A phenylalanine on a loop of Ribonuclease 3 from Pseudomonadota, an enzyme that cleaves double-stranded RNA, is the landmark of this binding site. Around it lie leucines, a tryptophan, an aspartate and several basic residues. The binder is a nanobody.

Target sequence: MTTAAGWIERTLKYRFRDDQRLEQALTHRSAGGRHNERLEFLGDAVLGMIIAEVLYRHVPEASEGYLTRLRANLVRKETLAEIGAEMRLGDWLKLGTGELKSGGFRRASTLANGVEALLGAIYLDAGLGACRSAVERMYGERLRSLPPDQELKDPKTRLQELLQGRGLDLPDYALESASGEAHKRHFQVSCSVGALGFRTEASGRSRRQAEQRAAEAMIGKLGDD

Starting nanobody: EVQLVESGGGLVQPGGSLTLSCAASGFSRRVRFMAWYRQAPGKKRELVAGINFSGYGAYADSVKGRFTISRDNAKNSVYLQMNSLRAEDTAVYYCAADSPDESDPPDADNYWGQGTLVTVSS

The two are predicted to dock like this:
């Protein structure tokens, strides 16, 4: 089967009542016409609600902080892009010539938005129950095997807690360089744990991102021992 | 060895038609994106039409309604049906395919064919 409807039926076990809703969900703004941006807007809200509901039921002992970090992890653009790639969503997106030329069918943001747009379309077509079923199929093991809270905390916080647990001083972060134009800044930072003599370096598009990567590398260094 | 081989170019009268073909071989996986570009003398190479794996085609404004892109996924082939040809369609037409290797950088260049000349002249 080489139709979008067939693909959705195999992937999500869902058959649209109105195929125009599926066509709209798969139409990127660059292709013009009835594109998917408003469906993405709606789908974002639908997804957030369903994921919150699932987490409320599945981890009844979890603190609000843990629930918030779980939801953020599950609905972030990176996670949605992975889901879109697993579904091969890029094969079915309708993109204009400029977007096609630049590889839009592989772009993480485009894939993530498409997943949300699909959910918005399913919601309009058949309501929230259908969306729950679709989300469960899209997410699969991600909902059955939830990460522990420690893995969800940002690396700087994790490193701080790890060092404090060992009775050591907090890490020292230093900016080693910053380069590039304002819209393409490149930061390089170091992370040092003086008591152990360990040092890591990392880069990123913001100082914060680079610091997080340096902390993650330090955690890896400490865990190997 | 990856190869893209174009065929079907030639000399045609204004208002006439041609079909360009491109066969892709040597790819280890299915080719997702395929396209036709053209380059007229003294101009930059421009995208004429692109086609995704599902068969959805996108067209440059200058050729909409006159050109149709299609593909045969089993053969890794792409076609360009060109109707109502005009003098300004005269160019070397190139077949392009996206790299199928996911280990390539996101910005990796397309694979390109040698090109086939289309001349529209009285």
């Amino acid at each position: 089967m080489t139709t979008a409807a067939g693909w959705i039926e195999r992937t999500l076990k869902y058959r649209f009542r109105d195929d125009q809703r599926l066509e709209q969900a798969l139409t990127h703004r660059s292709a013009g016409g009835r594109h998917n941006e408003r469906l993405e807007f709606l789908g974002d809200a639908v997804l957030g609600m369903i994921i919150a509901e699932v987490l409320y039921r599945h981890v009844p002992e979890a603190s609000e902080g843990y629930l918030t970090r779980l939801r953020a992890n599950l609905v972030r653009k990176e996670t949605l892009a992975e889901i879109g790639a697993e579904m091969r969503l890029g094969d079915w997106l309708k993109l204009g010539t400029g977007e096609l030329k630049s590889g839009g069918f592989r772009r993480a943001s485009t894939l993530a938005n498409g997943v949300e747009a699909l959910l918005g379309a399913i919601y309009l077509d058949a309501g929230l129950g259908a969306c729950r079923s679709a989300v469960e199929r899209m997410y699969g093991e991600r909902l059955r095997s939830l990460p522990p809270d420690q893995e969800l905390k940002d690396p700087k916080t994790r490193l701080q807690e790890l060092l404090q647990g060992r009775g050591l001083d907090l890490p020292d972060y230093a900016l080693e360089s910053a380069s590039g134009e304002a819209h393409k800044r490149h930061f390089q930072v170091s992370c040092s744990v003086g008591a152990l003599g360990f040092r890591t370096e990392a880069s990123g598009r913001s100082r914060r991102q680079a610091e997080q990567r340096a902390a993650e590398a330090m955690i890896g260094k400490l865990g190997d021992d | 060895e990856v190869q893209l081989v174009e065929s079907g170019g030639g000399l045609v009268q204004p208002g006439g038609s041609l079909t360009l073909s491109c066969a892709a071989s040597g790819f280890s996986r299915r080719v997702r994106f395929m396209a036709w570009y053209r380059q007229a003398p003294g101009k930059k190479r421009e995208l004429v039409a692109g086609i995704n794996f599902s068969g959805y085609g996108a067209y440059a404004d200058s050729v909409k309604g006159r050109f149709t892109i299609s593909r045969d996924n089993a053969k890794n082939s792409v076609y360009l049906q060109m109707n109502s040809l005009r003098a300004e369609d005269t160019a070397v037409y190139y077949c392009a395919a996206d790299s199928p290797d996911e280990s390539d950088p996101p910005d990796a260049d397309n694979y390109w064919g040698q090109g086939t000349l289309v001349t529209v002249s009285s």

All structures here are computed, and the effects on binding are predictions that no experiment has checked. Residues are numbered sequentially along each chain, not by an antibody scheme. Each mutant is made from and compared with the reference, the best design so far.

## Mutant 1

Q: What does E102->L + P106->G in the binder's CDR3 do?

A: Predicted affinity increases, and this mutant becomes the reference. E102 has no stable contact, while L102 grazes target R106. The backbone hydrogen bond from P106 to that arginine disappears with glycine. These contacts do not explain the gain, and neither replacement can be credited alone.

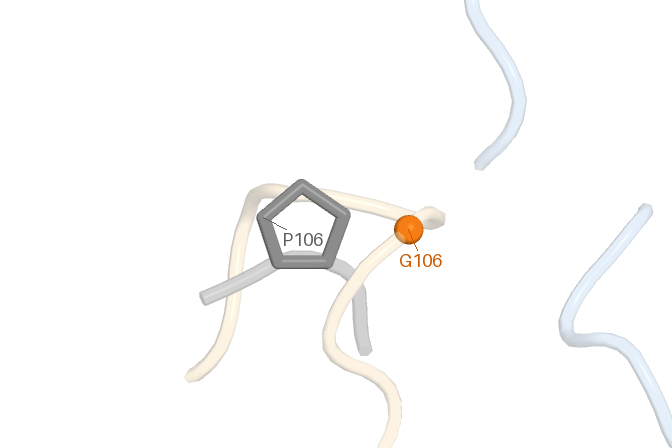
P106->G is shown with the old binder laid onto the new pose, the old residue gray and the new orange; target residues, otherwise blue, are too distant to appear. Only one of the repeated predictions is pictured each time, with dashes for its possible hydrogen bonds; the description keeps to bonds found in a majority of the models.

## Mutant 2

Q: How does the binder respond to F33->L in CDR1?

A: Predicted affinity decreases sharply, so the reference stands. F33 rests against target L100 and F105, whereas the mutant cannot be placed reliably. With its present neighbours, the binder may depend on the ring to cover this hydrophobic patch.

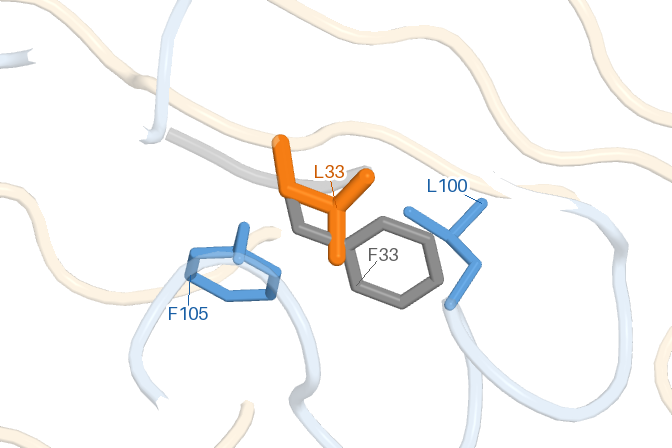
F33->L is shown beside target L100 and F105.

## Mutant 3

Q: What follows from R32->Y + P105->W, in CDR1 and CDR3?

A: There is a large decrease in predicted affinity, and the pair is dropped. R32 forms a salt bridge with target D91, close to the like charges of target R88 and R106, while P105 brushes target R106, R107 and A108. The mutant has no dependable binding mode. Either aromatic side chain could be too bulky, but their effects cannot be separated.

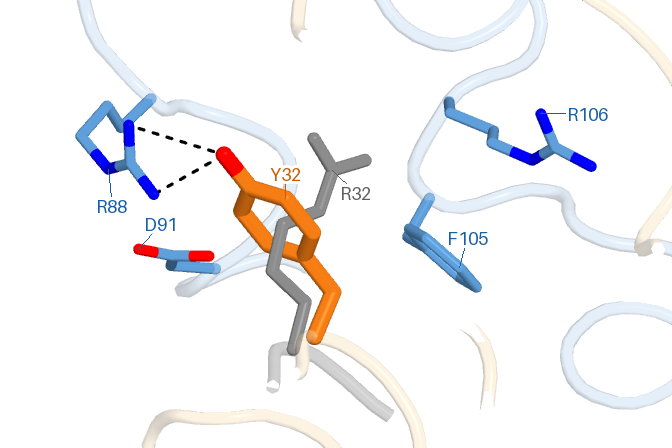
R32->Y appears among target R88, D91, F105 and R106.

## Mutant 4

Q: What is the effect of F53->K + S54->L in CDR2?

A: Predicted affinity decreases greatly, and neither replacement is kept. In the reference, F53 lies against target D91, while S54 makes a backbone-to-backbone hydrogen bond with D91 and touches target W92. The mutant's placement is uncertain. Lysine might seem a natural partner for aspartate, but losing the ring or enlarging the serine may upset this close fit.

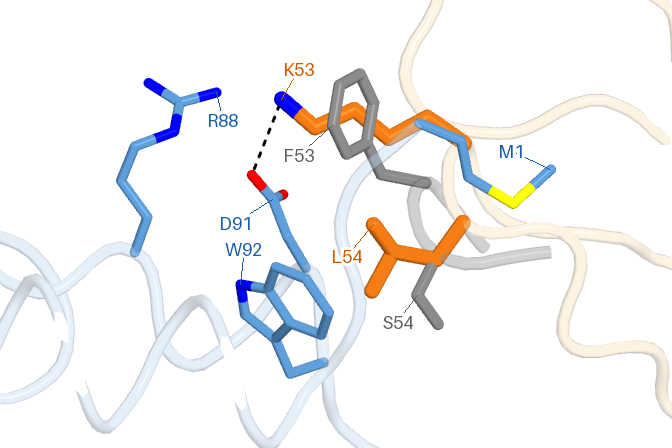
F53->K + S54->L is drawn with target M1, R88, D91 and W92.

## Mutant 5

Q: How does R30->K + A108->Y, in CDR1 and CDR3, fare?

A: Predicted affinity is essentially unchanged, and the reference stays. Neither residue at binder position 30 engages the target steadily. A108 only skims target R106, whereas Y108 hydrogen-bonds to the backbone of target K101 and lies against target S102, G103 and R106. Binder L47 also reaches K101. The extra contacts bring the pair no net benefit.

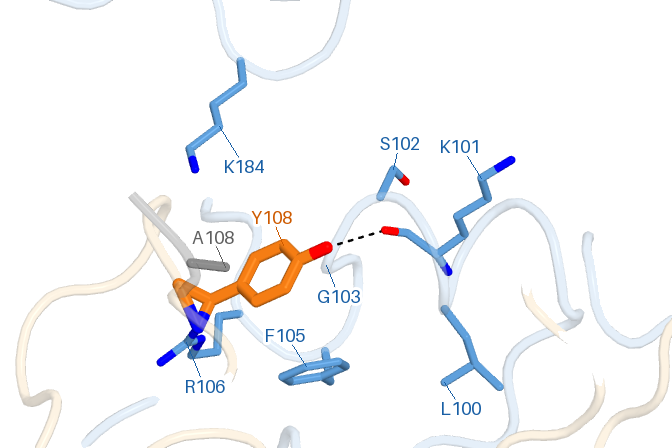
A108->Y is shown near target K101, S102, G103 and R106, with the old binder laid onto the new pose.

## Mutant 6

Q: What happens with R32->S in CDR1?

A: An increase in predicted affinity makes this the new reference. Serine gives up the salt bridge to target D91 but hydrogen-bonds to both D91 and target R88. It also removes a positive charge from beside target R88 and R106, which probably eases repulsion. Binder R30 now takes over the salt bridge and leans on R88, and binder F53 meets target W92.

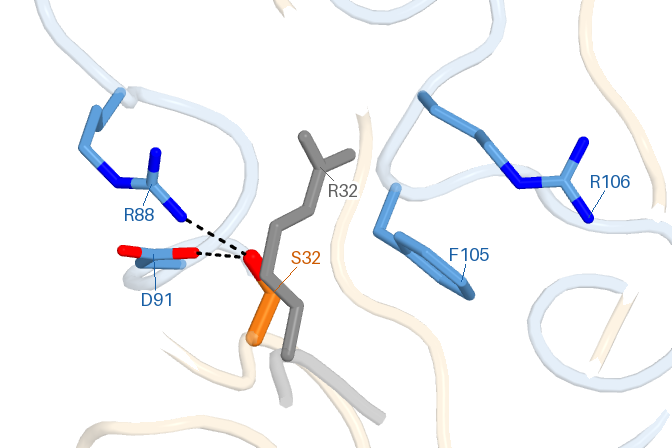
R32->S is seen with target R88, D91, F105 and R106.

## Mutant 7

Q: What comes of N52->L + D107->Y, in CDR2 and CDR3?

A: Predicted affinity increases, and both replacements are carried forward. N52 hydrogen-bonds to the backbone of target L93, while L52 instead packs against target L100 and F105. Y107 loses the backbone hydrogen bond that D107 makes to target R106.

Binder S54 and Y56 gain hydrogen bonds to the backbones of target D91 and L95, respectively, as binder L47 and A58 release target T97 and G96. Covering the hydrophobic patch with leucine is a plausible cause of the gain, though it is not tested alone.

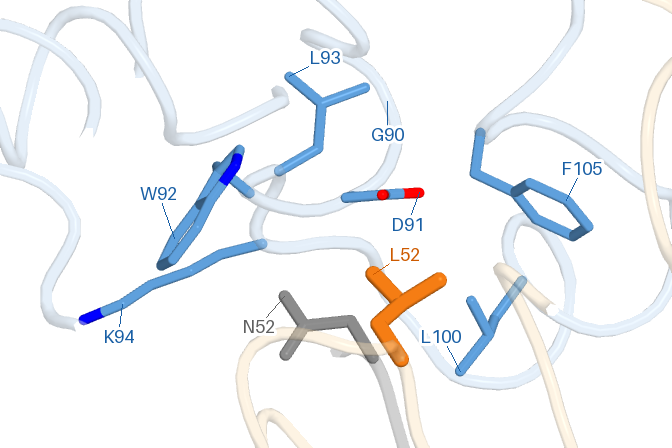
N52->L is surrounded by target residues including D91, L93, L100 and F105.

## Mutant 8

Q: What does R30->H in CDR1 do?

A: Predicted affinity holds about level, so R30 remains. Histidine trades the salt bridge with target D91 for hydrogen bonds to D91 and target R88, keeping the packing and backbone hydrogen bond with R88. Binder L102 loses touch with R88. A hydrogen bond with less charge repulsion can apparently stand in for the salt bridge.

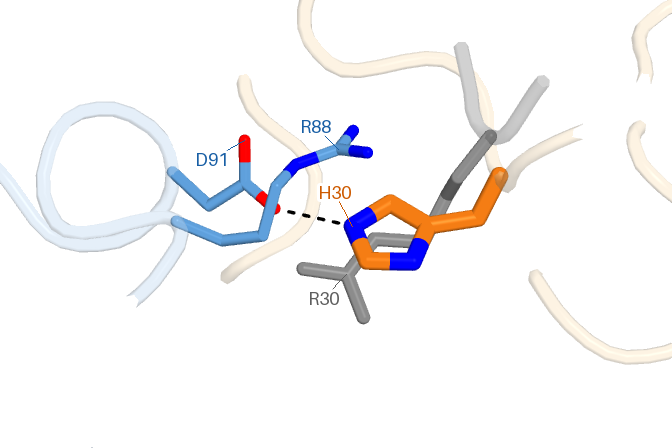
R30->H is shown next to target R88 and D91.

## Mutant 9

Q: How does R30->E + S54->K, in CDR1 and CDR2, compare with the reference?

A: Predicted affinity decreases steeply, and the mutant is set aside. R30 and S54 both bond to target D91 in the reference, but no trustworthy pose emerges after their replacement. Glutamate may repel the aspartate, lysine may crowd target W92, or both.

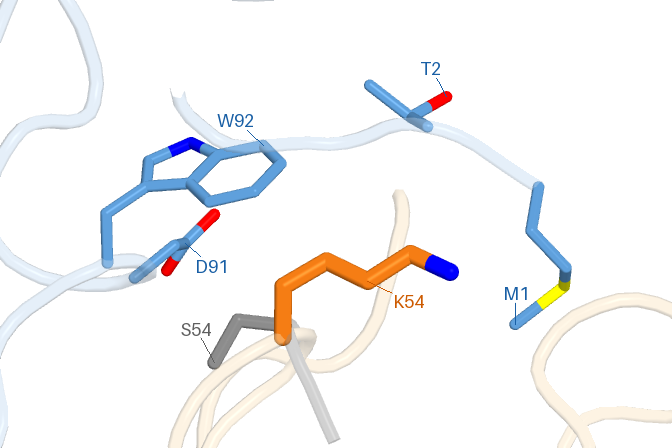
S54->K appears with target M1, T2, D91 and W92.

## Mutant 10

Q: What is the result of A58->Y in CDR2?

A: The result is a large decrease in predicted affinity, and alanine stays. A58 sits against target T97. Tyrosine instead contacts target L95 and L100 and hydrogen-bonds to the L95 backbone, while binder Y59 loses its backbone hydrogen bond to T97. The ring may push this edge of the binder away from T97.

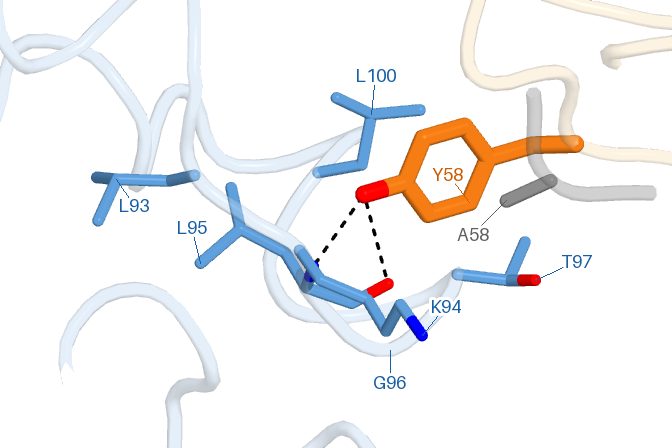
A58->Y is drawn alongside target L93 through T97 and L100.

## Mutant 11

Q: What does F33->L in CDR1 do in the current reference?

A: Predicted affinity increases greatly, and the mutant becomes the reference. Like phenylalanine, leucine packs against target L100 and F105. Binder L47 regains target T97, while binder R30 and Y59 lose backbone hydrogen bonds to target R88 and T97. These shifts alone do not explain so large a gain.

The same replacement fares badly in mutant 2, before R32->S and N52->L + D107->Y. With L52 now sharing the patch, a smaller side chain may fit better at position 33, although no mutant isolates that link.

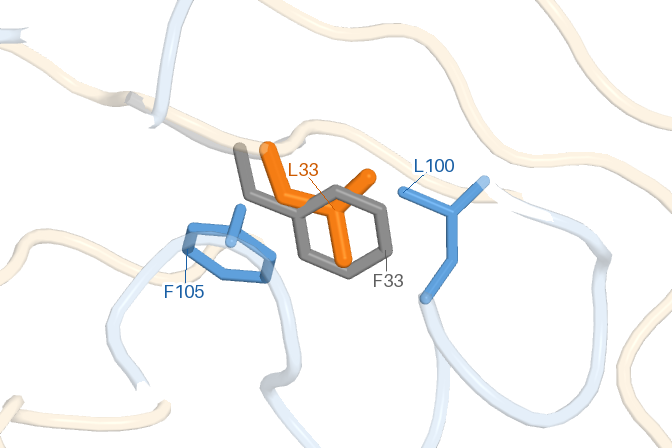
F33->L is pictured with target L100 and F105.

## Mutant 12

Q: How does the binder respond to S32->N in CDR1?

A: Its predicted affinity decreases sharply, so serine is retained. Both residues hydrogen-bond to target D91 and touch target F105. Asparagine adds packing on D91 and a hydrogen bond to the backbone of target G90, and binder F53 gains target W92. However, binder P100 loses target F105 and R106, and binder L102 loses target R88. The larger side chain seems to gain local contacts at the expense of CDR3.

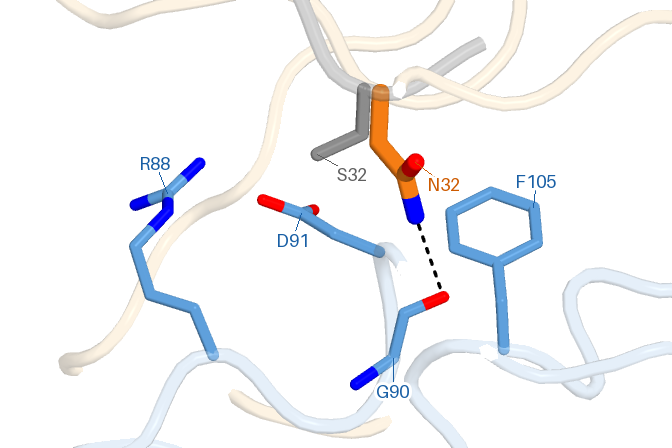
S32->N is shown among target R88, G90, D91 and F105.

## Mutant 13

Q: What follows from M34->L in CDR1?

A: No clear change in predicted affinity appears, and the reference keeps M34. Neither side chain has a lasting contact with the target, which fits the neutral outcome of exchanging one hydrophobic residue for another.

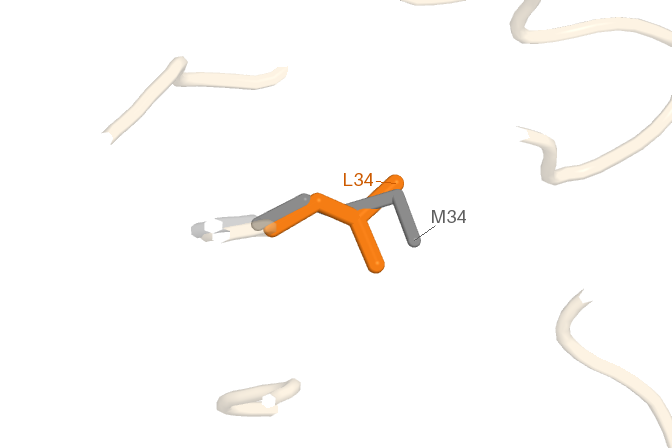
M34->L is shown with no target residue near enough to draw.

## Mutant 14

Q: What happens with R30->G in CDR1?

A: Predicted affinity decreases by a wide margin, and arginine stays. Glycine loses both the salt bridge to target D91 and the packing against target R88, making only a backbone hydrogen bond to R88. Binder R29 now brings its own positive charge against R88, and binder F53 gains target W92. Given that histidine is tolerated, the missing side-chain contacts are the likely cost.

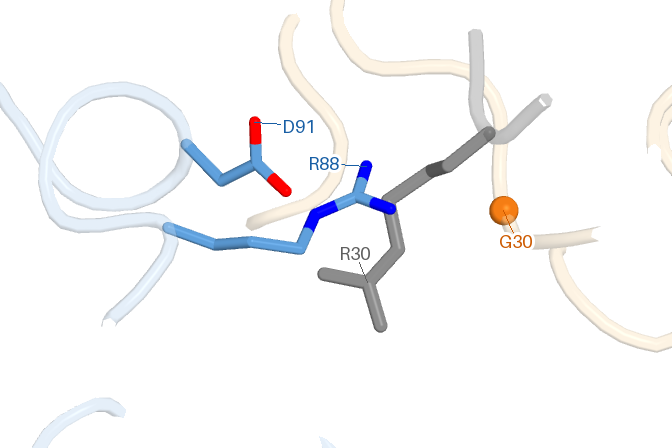
R30->G appears beside target R88 and D91.

## Mutant 15

Q: What is the effect of L52->F in CDR2?

A: A large decrease in predicted affinity leaves the reference in place. Phenylalanine keeps leucine's contacts with target L100 and F105 but touches target L95 instead of D91. Binder S54 loses its backbone-to-backbone bond with D91, binder A58 leaves target T97, and binder G106 loses a backbone hydrogen bond to target R106. Such scattered losses suggest that the ring wedges the surfaces apart.

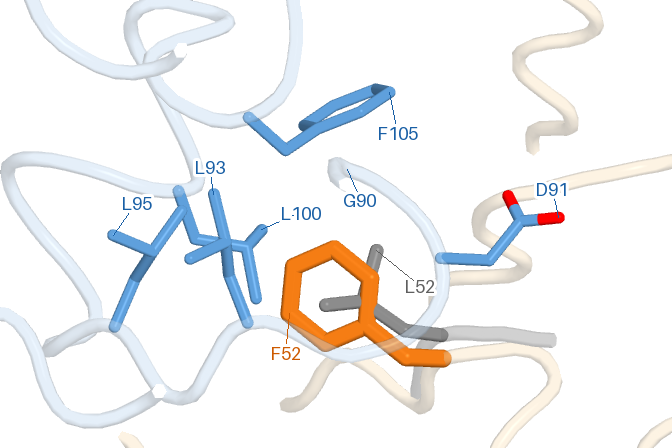
L52->F is drawn with target residues including D91, L95, L100 and F105.

## Mutant 16

Q: How does L33->E + A108->Y, in CDR1 and CDR3, fare?

A: Predicted affinity decreases strongly, and the pair is discarded. In the reference, L33 covers target L100 and F105 and A108 rests on target R106, but the mutant cannot be positioned with confidence. A charge on the hydrophobic patch is the likelier cause, since mutant 5 tolerates Y108, albeit in another background.

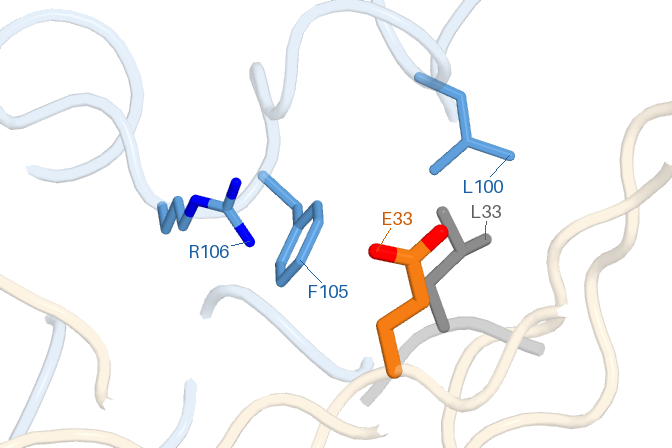
L33->E is seen with target L100, F105 and R106.

## Mutant 17

Q: What comes of R30->K + G106->S, in CDR1 and CDR3?

A: Predicted affinity decreases, and neither replacement is adopted. Like arginine, K30 lies against positively charged target R88, but it lacks the salt bridge to target D91. S106 only grazes target R106, losing glycine's backbone hydrogen bond. Either loss could be responsible.

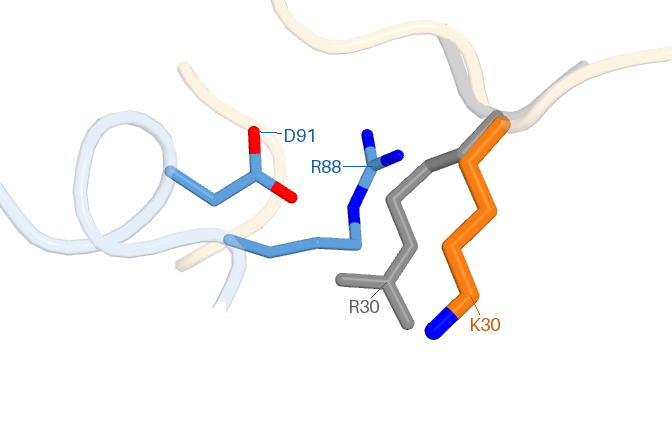
R30->K is shown near target R88 and D91.

## The best design and what the target wants

Mutant 11 is the best design overall. It carries R32->S + F33->L + N52->L + E102->L + P106->G + D107->Y, its predicted affinity is far above that of the start, and its interface is modelled with confidence.

Final sequence: EVQLVESGGGLVQPGGSLTLSCAASGFSRRVSLMAWYRQAPGKKRELVAGILFSGYGAYADSVKGRFTISRDNAKNSVYLQMNSLRAEDTAVYYCAADSPDLSDPGYADNYWGQGTLVTVSS

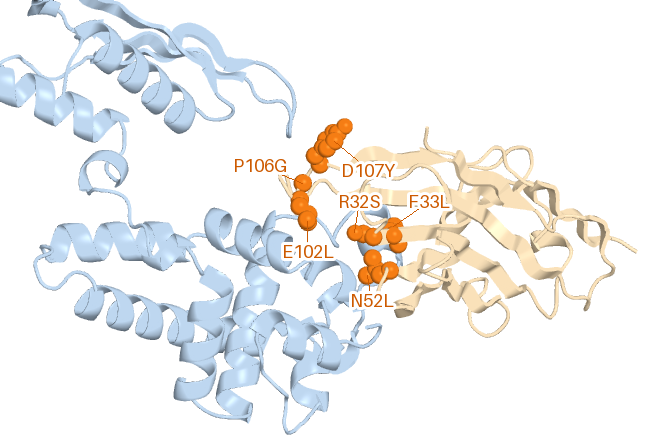
The whole final complex shows the target in pale blue and the binder in pale orange, with side chains that differ from the start as orange spheres.

The predictions favor medium-sized hydrophobic side chains over target L100 and F105, supplied by leucines at binder positions 33 and 52. Leucine at 33 helps only in the later background, so these positions are best considered together with their neighbours.

Around target D91, the predictions favor a polar network: arginine or histidine at binder position 30, a small serine at 32, and S54 bonding to the target backbone beside the aromatic F53. At the edges, binder Y56 holds target K94 and L95, and binder L47 and the small A58 meet target T97. In CDR3, D98 forms a salt bridge with target R106, supported by binder P100, G106 and A108, although none of these is tested alone.

The models argue against extra bulk at binder positions 32, 52 and 58, and against losing the bond between position 30 and target D91. Paired replacements also cast doubt on acidic residues at 30 or 33 and long side chains at 54. A new contact is of little predicted value when it costs established ones elsewhere in the interface.